The target was a DUF427-domain-containing protein from Dothideomycetes: MPIATALVNGHIVASTTTPETVDGNLYFPPSSLTKSYFTPTDTKTHCPYKGDASYYTITTNNTEVKDAAWYYPEPRAGFEKIKGYVAFYKGKAGVEVKNE

The starting binder was an antibody Fv, numbered sequentially along each chain: VH: EVQLVESGGGLVQPKGSLKLSCAASGFTFSDANMNWVRQAPGKGLEWVARIQNKLQGSVTYYADSVKDRFTISRDDSQSMLYLQMNNLKTEDTAMYYCVRWLGDYWGQGTSVTVSS VL: DIQMTQSPASLSASVGETVTITCRASGNVKGELAWFQQKQGKSPQLLVYNAKYLFDGVPSRFSGSGSGTQYSLKINSLQPEDFGSYYCQHSYPNQRTFGGGTKLEIK

In silico complex, binder last:
Amino acid sequence: MPIATALVNGHIVASTTTPETVDGNLYFPPSSLTKSYFTPTDTKTHCPYKGDASYYTITTNNTEVKDAAWYYPEPRAGFEKIKGYVAFYKGKAGVEVKNE
Amino acid sequence: EVQLVESGGGLVQPKGSLKLSCAASGFTFSDANMNWVRQAPGKGLEWVARIQNKLQGSVTYYADSVKDRFTISRDDSQSMLYLQMNNLKTEDTAMYYCVRWLGDYWGQGTSVTVSS
Amino acid sequence: DIQMTQSPASLSASVGETVTITCRASGNVKGELAWFQQKQGKSPQLLVYNAKYLFDGVPSRFSGSGSGTQYSLKINSLQPEDFGSYYCQHSYPNQRTFGGGTKLEIK
């Protein structure tokens, strides 16, 4: 089975064999996070389908990637499977997501 | 009142280039994933390209039929979506729609005709 | 990429009838399937997302169903405003592909 892995500045911050895929993004279960790297932020965005996204800043070895990951704490109908699951911002420097 | 207003369409010769614009208002543009969808005269809908919102990576995706010829981009400070179309072909003739997210709002479209 | 086959291409029905439109995908789209309505001369409007969930403001006479490779849109008790074209679209995983469309005409 492939292993989904999120790396930030070379550090594994999440790993699971049970990700969800929604709209082309891998969503990691909360239990798969190394939570000490993650700090919730006040950043919010709104999707009319999924609901309101909340964000984490990820810090590794004193290097910070602001708003590097997002999750839906109270998703709208049809997205219950990703409640609290975390997706990663693949476009930011230092952020990498693999499913191998 | 969400509005999406496309512009930049017109008549262009094969192998020519054209840049489409979409002016967005009435919502926080940088929060939204955006798409271009086209419809050839008398035909069905065809998805062209997608760009994710700023905070979720601004990642771009393209239909195979336009890959390497078209470039989707966004300017979040001006609330603008763009489509740069290069090496145009007659089969690119269509109405081009600016589409928010999966399709909860669509613009009225801008017409592109590729003809010699 | 996963292709969508939509049927029928055209359909005639009377006000008050119930109709069903189907889409088949060439591969599993994991329920990432939407339905759109386009009235003549207008931009499309979203009806259903994720196969079965009605978008805000869509009348309950519309319903979506299906999973895997086969999906349907049902319109109960057709109203005059329901005539037009209907399109399915999958969004799995990174691409978007529309079905060929169904033109629904008043009989």

All structures and binding effects described here were predicted by computation, and none was measured.

The first candidate was VL Y49S+F55Y. In the framework, VL Y49 had rested against target Y49 and F79 and hydrogen-bonded to the target backbone at A77, while VL F55 in CDR-L2 had grazed target P48. The variant's predicted affinity decreased, and the starting design remained the incumbent. No reliable pose emerged. Serine may have been too small to cover the target's aromatic rings, although the effects of the two replacements could not be separated.

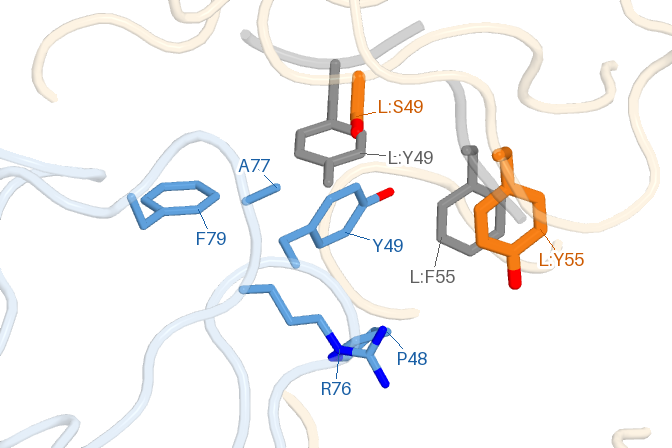
VL Y49S+F55Y, with old side chains gray, new ones orange, and target P48, Y49, R76, A77 and F79 blue. Throughout, dashed lines are the polar contacts of just the one model drawn; some don't hold up in repeat predictions, and the text doesn't count them.

VH R50W+W101F changed a CDR-H2 arginine that had formed a salt bridge with target D23 and a CDR-H3 tryptophan that had lain against target C47, P48 and Y49. Once the pair was introduced, the Fv became a far tighter binder in the model, and the new incumbent. VH W50 packed against D23, and VH F101 kept its predecessor's partners. Elsewhere, VH D31 and VL P93 gained hydrogen bonds to the target backbone at H46 and D23, respectively, and VL E32 formed a salt bridge with target K81. The reshaped surface probably seated the Fv better, but neither replacement could be credited alone.

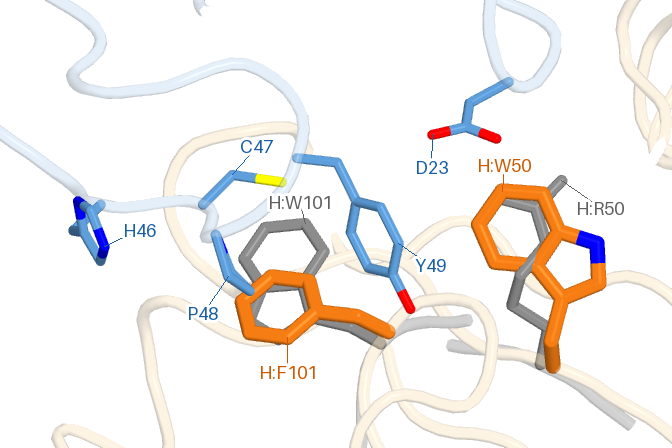
VH R50W+W101F beside target D23, H46, C47, P48 and Y49.

VL N50H altered a CDR-L2 asparagine that had hydrogen-bonded to the backbone of target G78 and leaned on target F79. Computationally, this candidate bound less favorably than the incumbent. Histidine preserved both interactions and added packing against G78, so the contacts did not explain the decline. Its ring may have been too bulky so close to the target backbone.

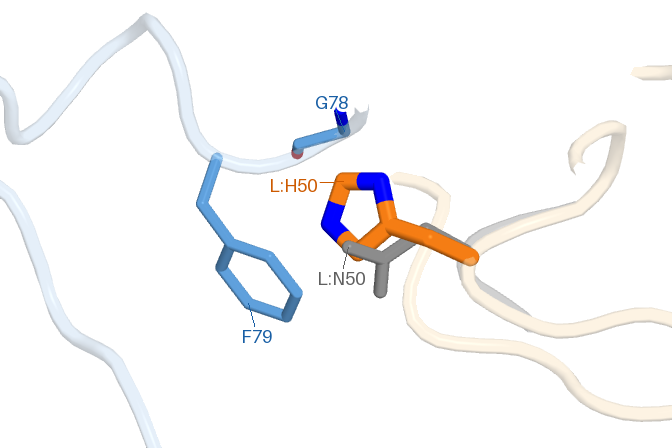
VL N50H beside target G78 and F79.

VL N50I put a branched hydrocarbon in place of the same amide next to target G78 and F79. In the prediction, this mutant looked like a large step backward. Isoleucine touched F79 but lost the bond to G78. Distant contacts shifted too: VH N33 gained a hydrogen bond to target D23, VH Q56 traded target Y72 for N25, and VL E32 lost its salt bridge to target K81. A poor local fit may have disturbed the wider interface.

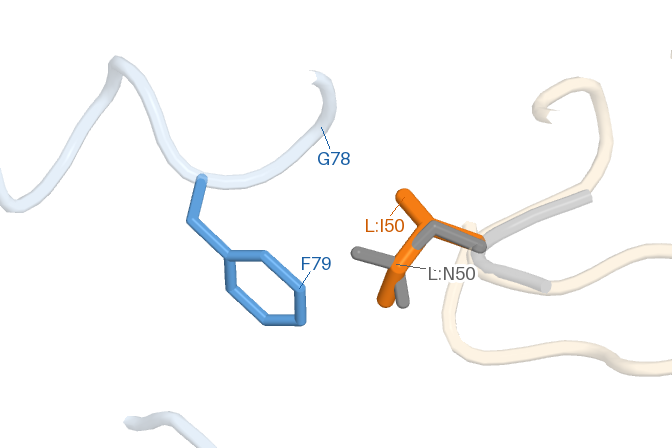
VL N50I with target G78 and F79.

VH G57S added a small polar side chain in CDR-H2, where glycine had only brushed target Y89. The variant's computed affinity fell sharply, and its pose was uncertain. The loop may have needed glycine's small size, or a backbone conformation that other residues adopt less readily.

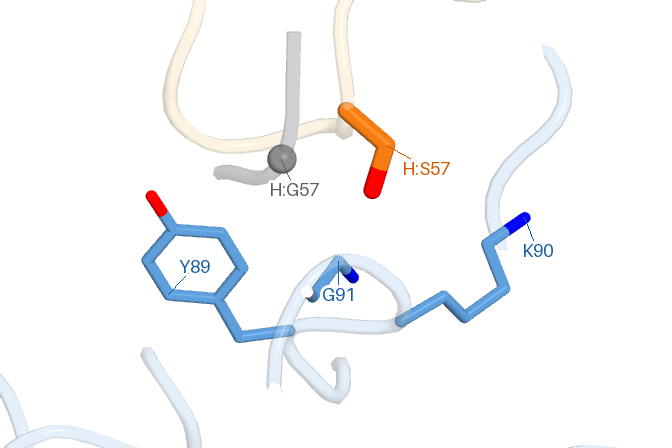
VH G57S near target Y89, K90 and G91.

VH G57I exchanged that glycine near target Y89 for a larger, nonpolar residue. With this replacement, the Fv was predicted to become a much weaker binder. Isoleucine reached target G91, but VH L55 moved from target T45 to Y89, VH W50 left target D23, and VH D31 lost its bond to target H46. Together with the serine result, this suggested that the loop had trouble accommodating a side chain here, whatever its polarity.

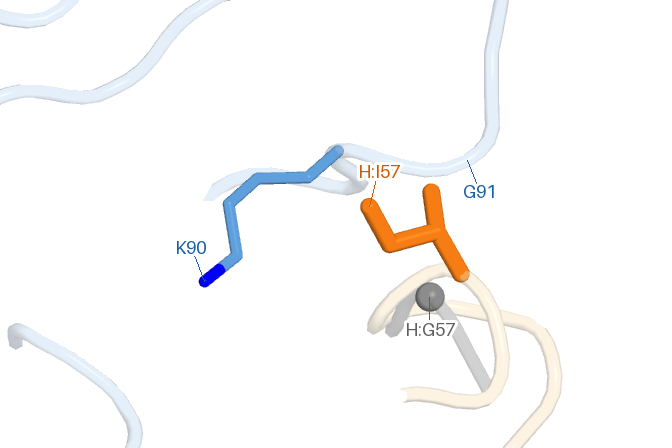
VH G57I near target K90 and G91, with the old binder laid onto the new pose.

VH Q52N shortened a CDR-H2 amide that had made only glancing contact with target D23 and N25. In the calculation, the candidate compared favorably with the incumbent and took its place. Asparagine still scarcely met those residues, but VH V59 now packed against target K90, and framework VH Y61 lay against target G24 and hydrogen-bonded to its backbone. VL P93 lost its bond to D23. The benefit seemed indirect, with the shorter side chain perhaps letting its neighbors settle closer.

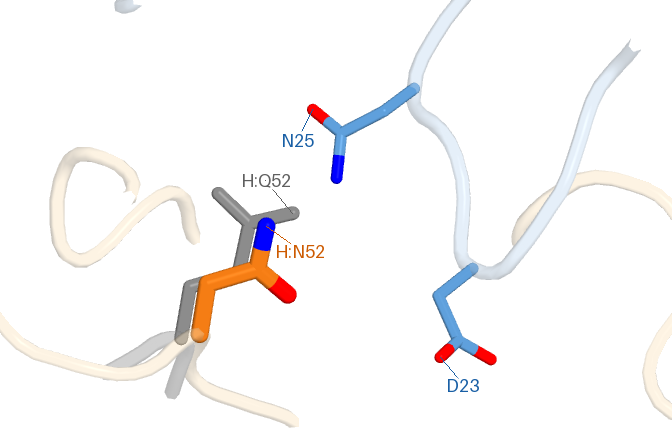
VH Q52N beside target D23 and N25.

VH Q56L removed a CDR-H2 amide that had rested on target W70 and hydrogen-bonded to target Y72. As modelled, the mutant looked like a serious setback. It could not be placed with confidence, but leucine's side chain cannot form hydrogen bonds, which suggested that hydrophobic contact alone was insufficient at this aromatic patch.

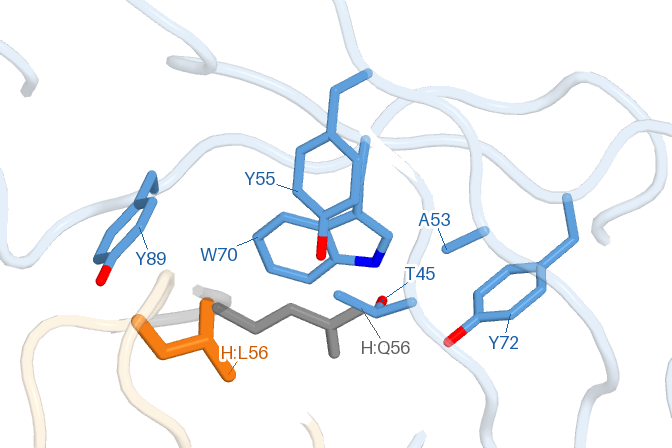
VH Q56L among target T45, A53, Y55, W70, Y72 and Y89.

VL N50Y placed a large ring where asparagine had met the backbone of target G78 and the neighboring F79. Predicted affinity decreased steeply. Tyrosine packed against both residues and hydrogen-bonded to target K81, while giving up the bond to G78. As with histidine and isoleucine, extra bulk seemed to cost more than any new contact returned.

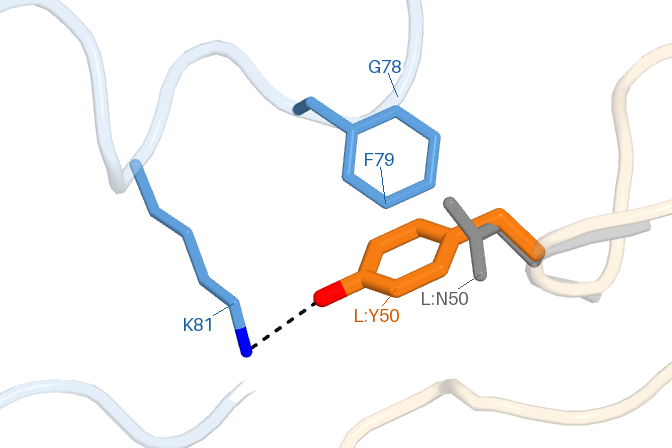
VL N50Y beside target G78, F79 and K81.

VH Q56Y substituted an aromatic residue for the glutamine that had engaged target W70 and Y72. Once tyrosine was present, the Fv became a far weaker binder by prediction, with no dependable pose. Since leucine had also fared badly, the site probably favored glutamine's combination of a slender, flexible chain and a polar tip.

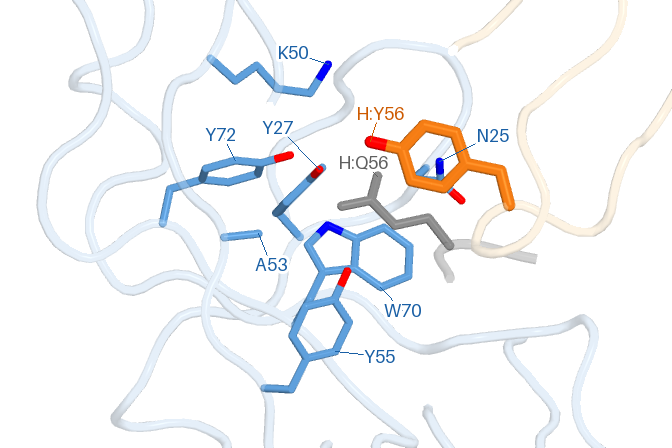
VH Q56Y among target N25, Y27, K50, A53, Y55, W70 and Y72.

VL N50V introduced a compact nonpolar residue in place of the asparagine contacting target G78 and F79. Computationally, it bound comparably to the incumbent, which was retained. Valine packed against both residues without the backbone hydrogen bond. That bond therefore appeared dispensable, and size best explained the series: asparagine and valine fitted, whereas the larger residues apparently did not.

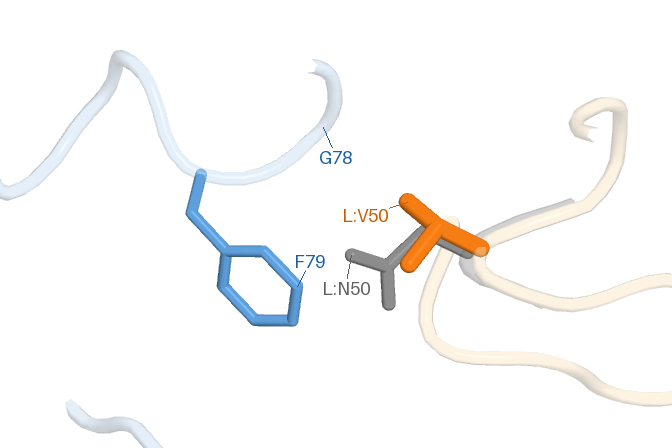
VL N50V next to target G78 and F79.

VH D104Y replaced a CDR-H3 aspartate that had lain against target Y49. On the predictions, the mutant looked like a major step backward. No trustworthy pose was available to show why, though a large ring may have crowded the target tyrosine where a short acidic side chain had fitted.

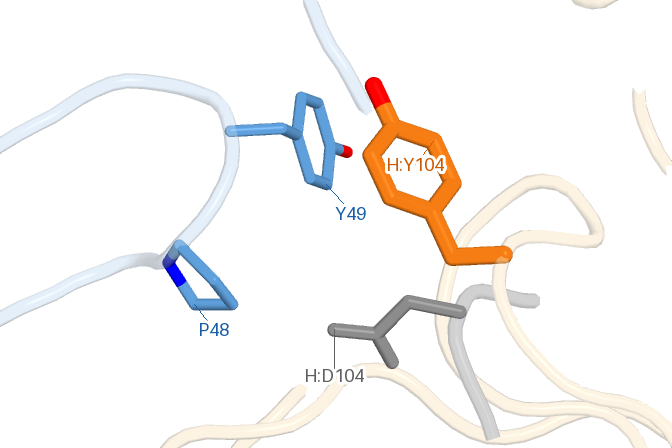
VH D104Y near target P48 and Y49.

VH L102Y changed a CDR-H3 leucine that had also packed against target Y49. The variant's predicted affinity increased, making it the incumbent. Tyrosine kept that contact, extended its packing to target D23 and F79, and hydrogen-bonded to target D23 and K50. A ring tipped with a hydroxyl plausibly suited this spot, where aromatic and charged residues from separate target loops converged.

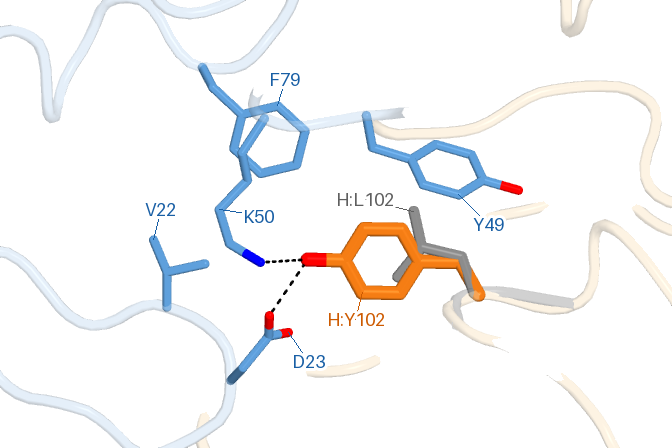
VH L102Y among target V22, D23, Y49, K50 and F79.

VH Y102I exchanged this tyrosine, which had spanned target D23, Y49, K50 and F79, for an aliphatic residue. With isoleucine introduced, the modelled Fv became a much weaker binder. The position retained only its packing against target Y49, and VH D104 lost a hydrogen bond to that same residue. Like leucine, isoleucine apparently lacked the reach and polarity to link the loops.

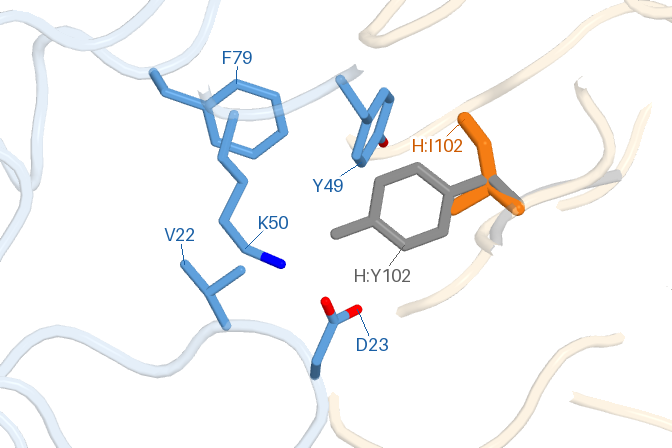
VH Y102I with target V22, D23, Y49, K50 and F79.

VH W50R+Y102L restored two starting residues, removing the tryptophan against target D23 and the tyrosine bonded to target D23 and K50. The computed binding compared very unfavorably with the incumbent's. Arginine recovered its salt bridge to D23, while leucine touched only target Y49. Some contacts appeared elsewhere, but VH D31 lost its hydrogen bond to target H46, and VH Q56 lost those to target Y55 and Y72. The salt bridge evidently did not offset the losses, although each replacement's share remained unresolved.

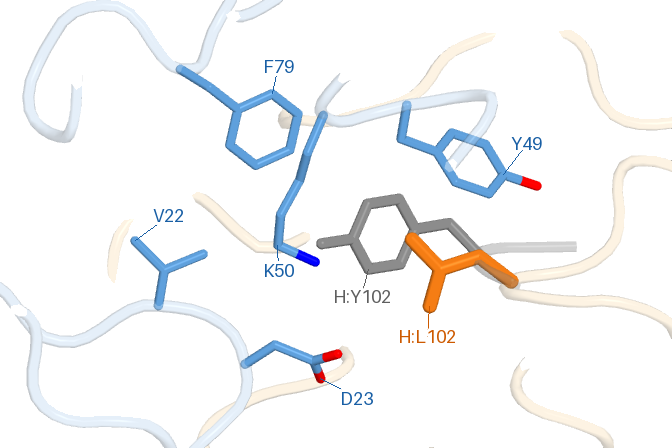
VH Y102L beside target V22, D23, Y49, K50 and F79.

VH F101W+Y102P altered adjacent CDR-H3 residues, the first of which had covered target C47, P48 and Y49, and the second target D23, Y49, K50 and F79. In the model, this mutant looked like a severe loss, and its pose was unresolved. Proline lacked tyrosine's aromatic ring and hydroxyl and may have distorted the loop, but the larger tryptophan could also have contributed.

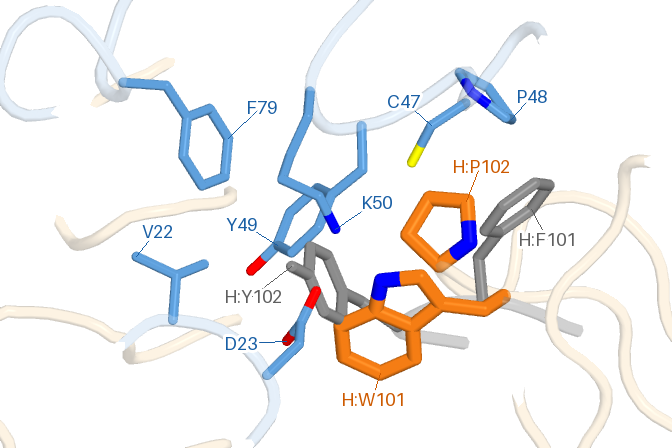
VH F101W+Y102P among target V22, D23, C47, P48, Y49, K50 and F79.

The best design overall carried VH R50W+Q52N+W101F+L102Y with VL unchanged, had a confidently modelled interface, and was predicted to bind far better than the start: VH: EVQLVESGGGLVQPKGSLKLSCAASGFTFSDANMNWVRQAPGKGLEWVAWINNKLQGSVTYYADSVKDRFTISRDDSQSMLYLQMNNLKTEDTAMYYCVRFYGDYWGQGTSVTVSS VL: DIQMTQSPASLSASVGETVTITCRASGNVKGELAWFQQKQGKSPQLLVYNAKYLFDGVPSRFSGSGSGTQYSLKINSLQPEDFGSYYCQHSYPNQRTFGGGTKLEIK

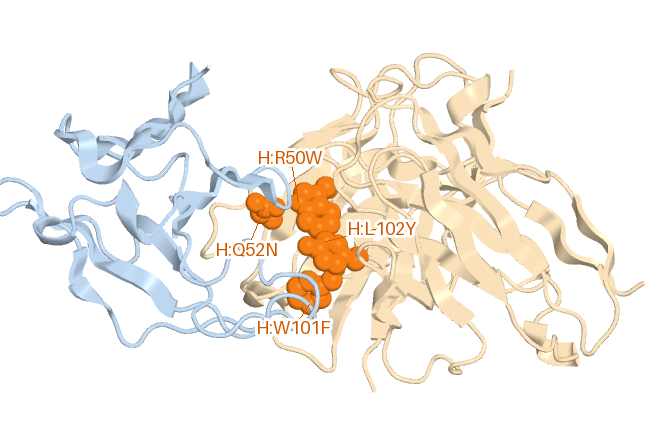
The whole final complex, with the target pale blue, the binder pale orange, and side chains that differ from the start as orange spheres.

The predictions favored a binder that surrounded target Y49 while engaging the loops bearing target D23 and F79. CDR-H3 supplied the center, with phenylalanine at VH 101 against target C47 to Y49, tyrosine at VH 102 joining aromatic packing to hydrogen bonds, and a short aspartate at VH 104. VL L46, Y49 and F55 completed the hydrophobic surround. Target D23 was met by VH W50 and a salt bridge from VL R96, although VH W50 and F101 were supported only as a pair. In CDR-H2, the predictions preferred a short amide at VH 52, glutamine at VH 56 to bond with target Y55 and Y72, and glycine at VH 57. They disfavored residues larger than asparagine or valine at VL 50, aliphatic residues at VH 102, tyrosine at VH 104, leucine or tyrosine at VH 56, and added side chains at VH 57.